Redesigning a minibinder against a mycobacterial carbonic anhydrase

The target is a carbonic anhydrase from Mycobacteriaceae: MTMSDSVQQLIQGNAGFATHRFASGLKIIPSLKIFVIGCVDPRVDPSLILGLDLGESAVIRNIGGRVTSSVLDELVLLRKLTQAAGGDFDQGWTFVVLQHTDCGILRMQGERSKLAGFFGVDEGSLEAKCVGDPHAAVGGDIAAIRGAHDLPSGMHCVGMVYDVNTGLVEVATGLE

The starting binder is: GRDERRRLRRYLRRLAKLFDFARRNLPNDRYYRFAYGYYLYYKYYGGDLRRLRYFYDAAYSYFRYRDPDKFRDFFRR

A model of the two together, with the target as the first chain:
């Protein structure tokens, strides 16, 4: 596919979306008050795999689907938008930390210096990030959200691990 | 203060022993794997004494007696 062909494919895809799936009048505040933090991995688009329609959730995606200091900064800023709309993150919101199996970051475990740079930590602290175990990674990331001073203390957080081989999520926090 | 830091270190040592027990006895358990990540966060970044005490009590109840109620409550909050 040439660059011109791939751009035309995107234009055609958007035309189909505008015809068949578009909805006007959607709000900036997601209607289900769901916020998902997930990976950029093309196999695990959070809205698709969780069955969320346009406007129902907000999604942040990064390499590894991790709650980094940058994600926390984004959440603090987005909290201000929510407060301007009359609410707050501890009032009816659900924050989903969505991990998945066979994450691409697993192929980078030997790149300790680059991984440490990505997480903003010393190489000696990398094991705390639990790169090889998505269930443990979810635990540490939820702890990071709850330890953030600029976020409300009562935020409802759920950890999930999506299995790329079955298409199913397991709730890592055991809250069901 | 100094007294709080001493108690925090004591609880972290207790947690280390408790998680070593859990690693040997229920290494594939969903609550154990999730809690281990939480424990590593406390080990590396710390936390307030009240939350750490509650986390320890919840982990102890589950790992030793298979009573998940305090874990569910702790993780819900």

Every structure and every effect on binding described here is a computer prediction, and none has been measured.

1. Does making the replacements L40->Y and R72->E in the binder reduce its affinity for the target? Yes, the prediction is that it does. L40 rests against the target's A128, and the larger tyrosine reaches E127 and C130 as well. R72 only grazes the target's G174, and glutamate makes no lasting contact. Touching more residues evidently need not help, though either replacement could be responsible. The starting design remains the reference, the design to beat.

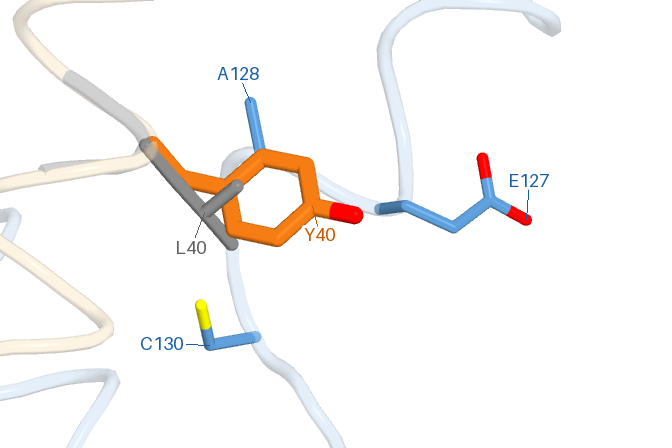
L40->Y beside the target's E127, A128 and C130, with the old side chain in gray, the new one in orange and target residues in blue. The close-ups each come from a single predicted structure, whose polar contacts are dashed; the text goes by what most predictions agree on, which may be fewer bonds.

2. What is the expected affinity change for the variant with R30->K and Y41->P? A large decrease. In the reference, R30 lies against the target's E170, and Y41 covers its A143 and A144. The variant cannot be placed on the target with any certainty, so its contacts are unknown. Proline is a plausible culprit, since it removes the ring and tends to disrupt a helix, here the binder's second. The reference stands.

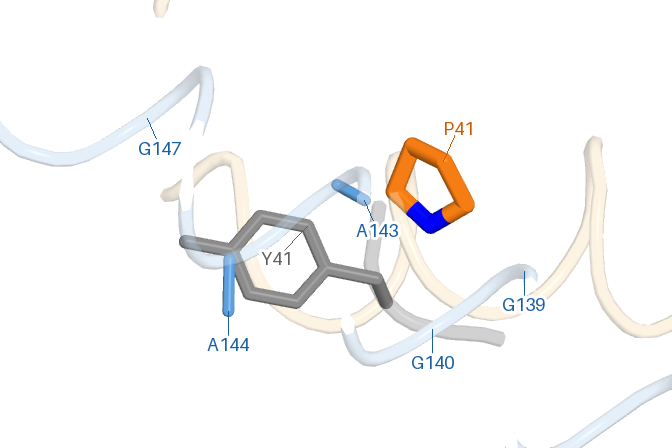
Y41->P near the target's G140, A143 and A144, with the variant overlaid on the earlier design's pose.

3. Would a variant with P27->K, P68->L and R77->L be preferred over the reference? Yes, it is predicted to bind better. Positions 27 and 68 have no stable contact before or after, and position 77 trades a backbone hydrogen bond to the target's R146 for a light touch on R146 and S153. Elsewhere, the binder's Y45 settles against the target's S125 and K129, and its R72 hydrogen-bonds to the backbone of G174. Removing a proline from the fourth helix may help the binder sit differently, but that is an inference. All three replacements enter the reference.

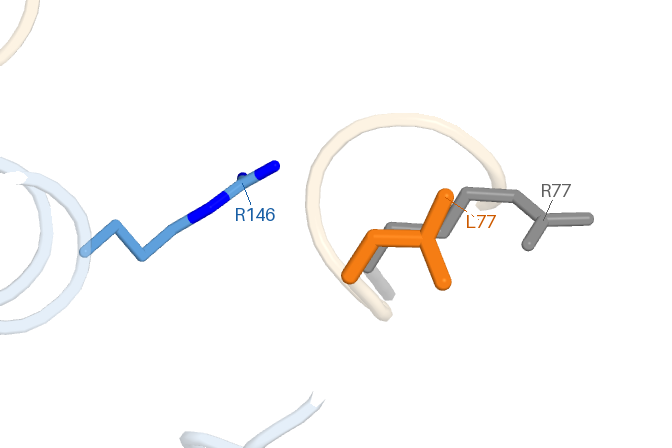
R77->L beside the target's R146.

4. True or false: the variant with Y38->W, Y41->K and L77->K would outperform the reference. False, it is expected to underperform badly. Y38 lies across the target's G139, I142 and A143, Y41 covers A143 and A144, and L77 is marginal. No reliable bound arrangement emerges for the variant. A bulkier ring and a charged side chain may both fit poorly on this largely nonpolar stretch of target helix. We keep the reference.

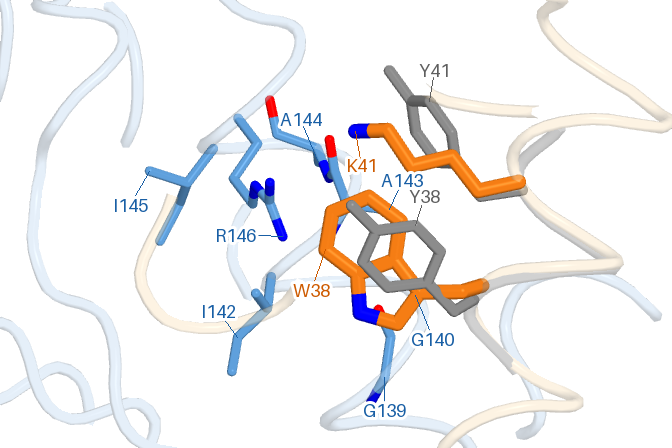
Y38->W and Y41->K near the target's G139, I142, A143 and A144, with the variant overlaid on the earlier design's pose.

5. Do Y31->R and Y45->E reduce the binder's affinity? No, they raise it, according to the prediction. Y31 leans on the target's G174, whereas arginine lies along both T173 and G174 and hydrogen-bonds to their backbone. Its long reach and hydrogen-bond donors suit an exposed loop. E45 gives up the tyrosine's packing against the target's V121, S125, A128 and K129, only brushing V121 and K129, though its charge complements the lysine. The binder's R72 also shifts from the target's G174 to L175. Both replacements are carried forward and share the credit.

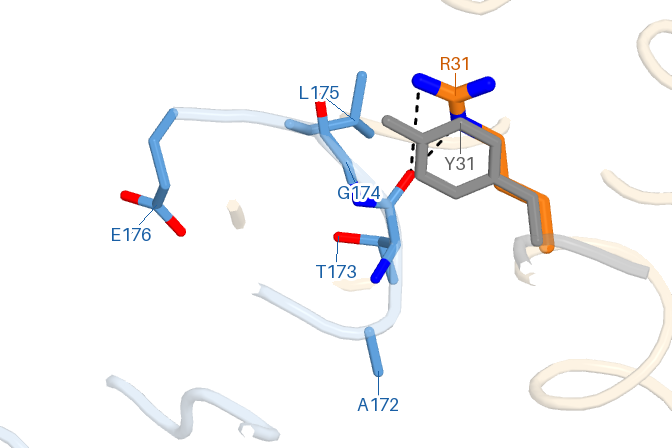
Y31->R beside the target's T173, G174 and L175.

6. What affinity change should we expect from R33->Y with Y38->F? A decrease. R33 forms a salt bridge with the target's D133 and both hydrogen-bonds to and rests against H135. Tyrosine merely skims these residues and A136. F38 retains the contacts with the target's G139, I142 and A143 and adds R146, so the lost polar pairing at position 33 looks the likelier cause. Neither replacement is kept.

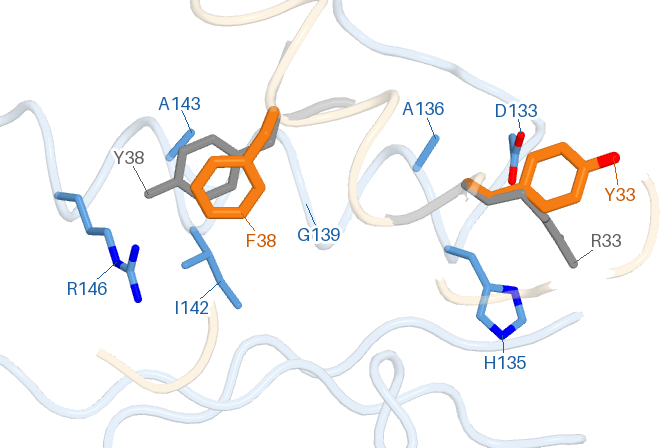
R33->Y and Y38->F with the target's D133, H135, G139, I142, A143 and R146.

7. Would the variant with R24->K, R66->G and L77->R be the better choice for engaging the target? No, the reference is predicted to bind better. Positions 24 and 66 stay clear of the interface in both designs. L77 just brushes the target's C157, while arginine restores the backbone hydrogen bond to R146. The contacts do not explain the decline, and the reference is unchanged.

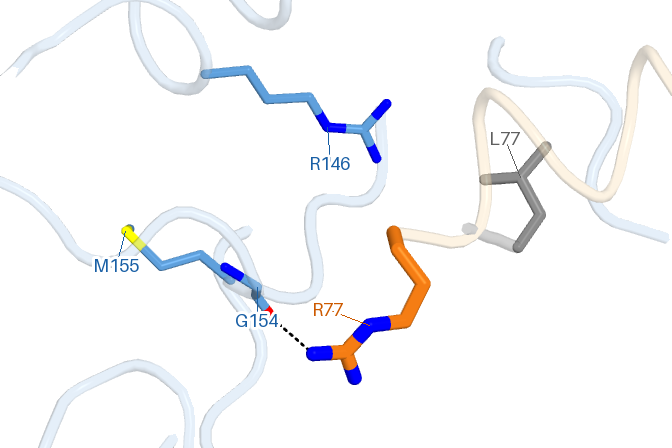
L77->R near the target's R146, G154 and M155, with the old binder overlaid on the new pose.

8. True or false: G37->L with Y38->N would beat the reference. False, the pair is predicted to fall far short. G37 sits lightly against the target's C130, A136, G139 and G140, next to the patch that Y38 covers. The variant's placement is too uncertain to read contacts from. Leucine may crowd a spot where glycine lets the helices approach closely, while asparagine gives up the neighbouring ring. Both are discarded.

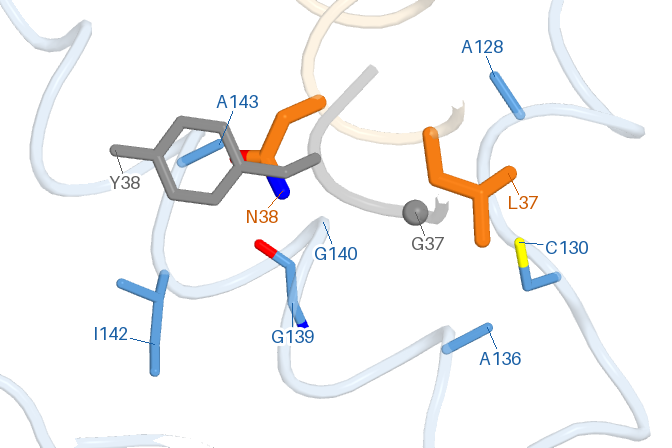
G37->L and Y38->N near the target's A136, G139, G140, I142 and A143.

9. Do F34->Y, Y41->H and R72->D lower the affinity? Yes, the predicted drop is large. F34 nestles among the target's V138, G139, I142 and T173, and tyrosine keeps these and adds A172. H41 still meets the target's A143 and A144, but D72 loses the arginine's contact with L175. The binder's Y38 slips off the target's I142, while its R30 gains a salt bridge to E176. More polar rings may be costly against these largely nonpolar surfaces, though the contacts alone hardly explain so steep a fall. The reference holds.

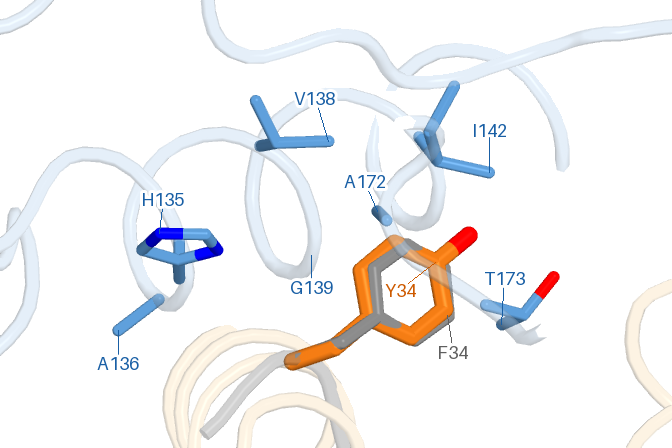
F34->Y among the target's V138, G139, I142, A172 and T173.

10. What is the expected effect of F34->L with Y38->R on affinity? A decrease. Leucine touches the target's G139 and A172 but loses V138, I142 and T173. R38 leaves the target's helix for a salt bridge with E176. The binder's A35 and Y62 now meet the target's L175 in place of R72, and F75 loses its backbone bond to R146. The new contacts apparently cannot repay the loss of both rings, and the variant is set aside.

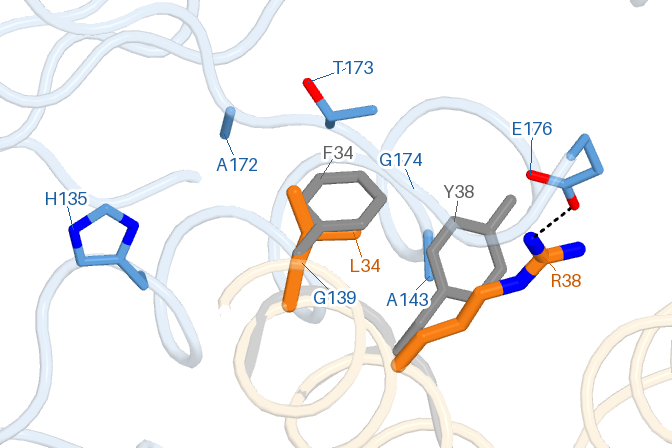
F34->L and Y38->R with the target's G139, A143, A172 and E176.

11. Would we prefer the variant with R31->K and R33->D? No, the reference binds far better in the prediction. K31 keeps the positive charge but loses the hydrogen bonds to the target's T173 and G174, resting on L175 instead. D33 still touches the target's H135, but puts a negative charge beside D133, where there was a salt bridge. That repulsion probably contributes, and a new hydrogen bond from the binder's R30 to H135 does not rescue the design. Both arginines stay.

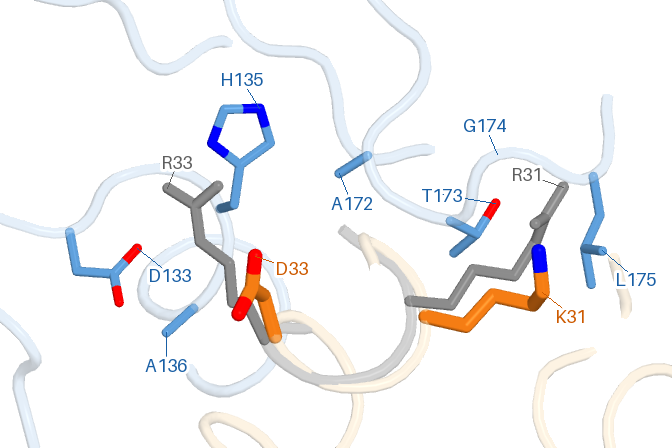
R31->K and R33->D with the target's D133, H135, T173, G174 and L175.

12. True or false: the variant with Y41->F and F75->M would outperform the reference. True, it is expected to bind better. F41 covers the target's A143 and A144 just as tyrosine does, suggesting that these alanines need no hydroxyl. Position 75 exchanges a backbone hydrogen bond to the target's R146 for methionine packing against T173. The gain comes even though the binder's R51 now sits near the like-charged R146. We cannot separate the two replacements, and both join the reference.

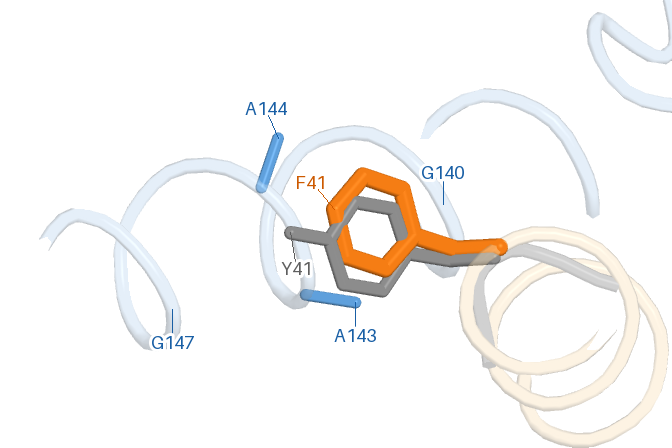
Y41->F over the target's A143 and A144.

13. Do R33->M and F74->V weaken binding? Yes, severely, in the prediction. R33 engages the target's D133 and H135, and the backbone of F74 hydrogen-bonds to its R146. No dependable picture of the variant complex emerges. Methionine cannot form the salt bridge, which fits the other losses at position 33, but valine, a poor helix former, may also do harm. We stay with the reference.

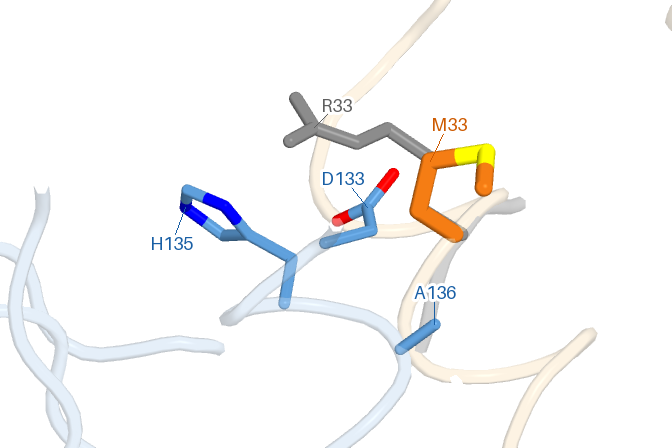
R33->M near the target's D133, H135 and A136.

14. What affinity change is expected from R31->L with Y38->E? None to speak of. L31 keeps contact with the target's T173 but loses the hydrogen bond to its backbone. Y38, which in this reference also hydrogen-bonds to the target's R146, gives way to a glutamate that rests only against A143. The binder's F71 leaves the target's T173, while its R30 spreads over H135, T173 and G174. That spread may compensate, as might a negative charge in the vicinity of R146. The tie leaves the reference in place, but suggests that neither R31 nor Y38 is indispensable.

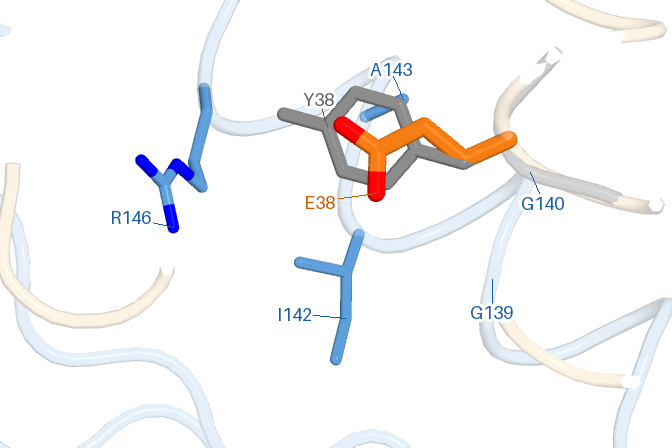
Y38->E near the target's G139, I142, A143 and R146.

15. Would the variant with F34->M and L77->F be favored for engaging the target? No, the reference is predicted to bind much better. Of the phenylalanine's partners on the target, M34 retains only G139. F77 loses the backbone bond that L77 now makes to the target's R146, although the binder's M75 picks one up. The binder's R31 also lets go of T173, and its Y38 stops hydrogen-bonding to R146. A flexible chain at position 34 may fail to seat the helix as the ring does. Neither replacement is retained.

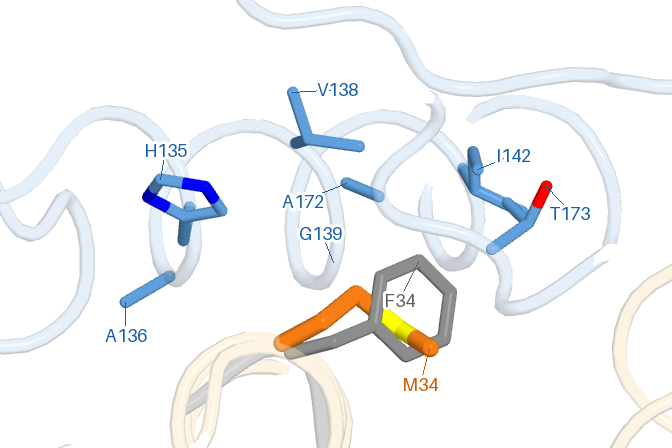
F34->M among the target's V138, G139, I142 and T173.

16. True or false: F34->R with Y38->F would improve on the reference. False, the pair is expected to do far worse. The reference's two rings together cover the target's V138, G139, I142, A143 and T173, while the variant has no trustworthy docked position. Arginine would bring a charge into a mostly nonpolar site, and F38 lacks the hydroxyl that can bond to the target's R146. Either could matter, and the reference stays.

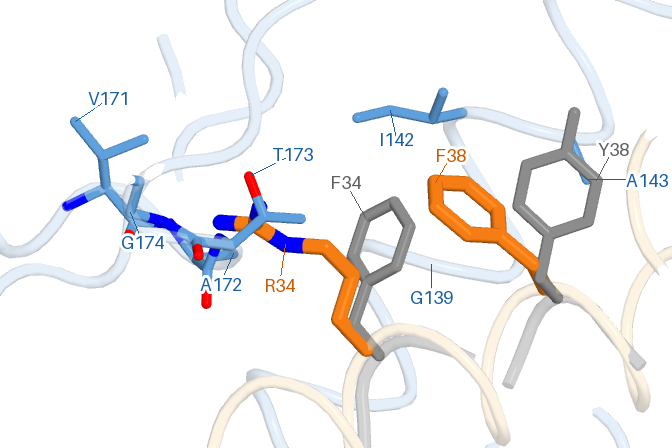
F34->R and Y38->F near the target's G139, I142, A143 and T173, with the variant overlaid on the earlier design's pose.

17. Do R31->Q and Y38->F reduce the binder's affinity? Yes, the computed reduction is large. Q31 hydrogen-bonds to the backbone of the target's G174 but gives up T173. F38 keeps its nonpolar contacts and loses the bond to the target's R146. Despite some new packing elsewhere, the binder's R30 loses its bond to the target's V171, and its F71 leaves T173 and L175. Since step 14 tolerates changes at both positions, this wider loosening may matter more than either lost bond. The variant is dropped.

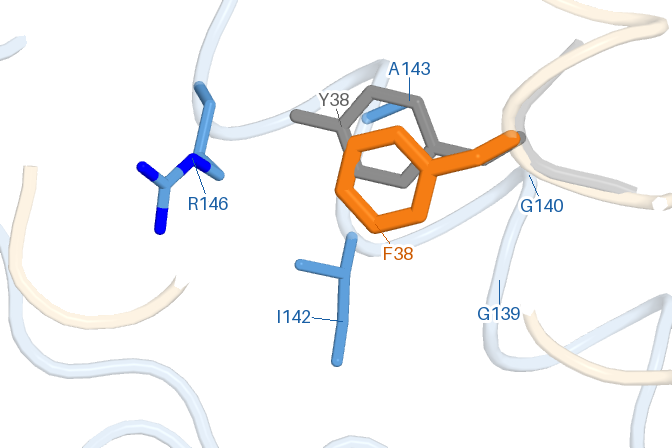
Y38->F beside the target's G139, I142, A143 and R146.

The best design overall is the one from step 12, carrying P27->K, Y31->R, Y41->F, Y45->E, P68->L, F75->M and R77->L. Its modelled interface is confident, and it is predicted to bind far better than the starting design.

Its sequence is: GRDERRRLRRYLRRLAKLFDFARRNLKNDRRYRFAYGYYLFYKYEGGDLRRLRYFYDAAYSYFRYRDLDKFRDFMRL

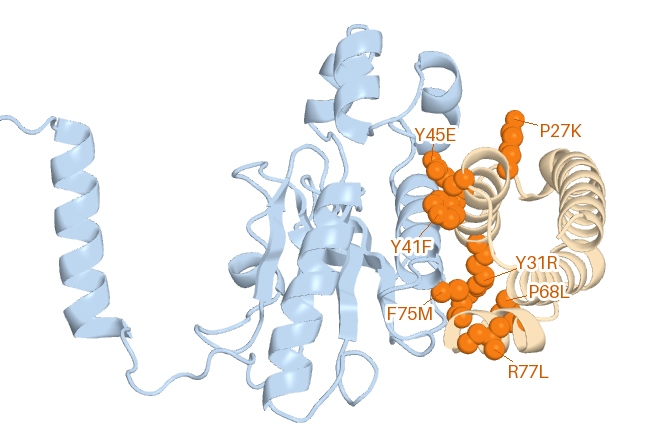
The final complex, with the target in pale blue, the binder in pale orange and side chains that differ from the start as orange spheres.

What does this target want from a binder? Every step changes several residues at once, so the lessons for single positions are inferences. The predictions favor an aromatic face on the binder's second helix, laid over the target's small and nonpolar residues: F34 against V138, G139, I142 and T173, and F41 against A143 and A144. Y38 sits between them and hydrogen-bonds to the target's R146, although glutamate there ties when paired with L31. Position 37 probably needs to stay tiny, and the binder's L40 and Y44 extend the face toward the target's A128.

Around that core, the predictions favor complementary polar groups. The binder's R33 pairs with the target's D133 and H135, R30 with E170, and E45 with K129, while R31 bonds to the backbone of T173. From the fourth helix, L68, F71, R72 and M75 cover the target's T173 and L175, and the backbone at binder positions 74 and 77 holds R146.

The predictions argue against giving up F34 or R33, since every variant that does so fares worse, and especially against a negative charge facing the target's D133. They also disfavor proline, lysine or histidine at position 41, added bulk at 37, and phenylalanine at 38 in each pairing tried.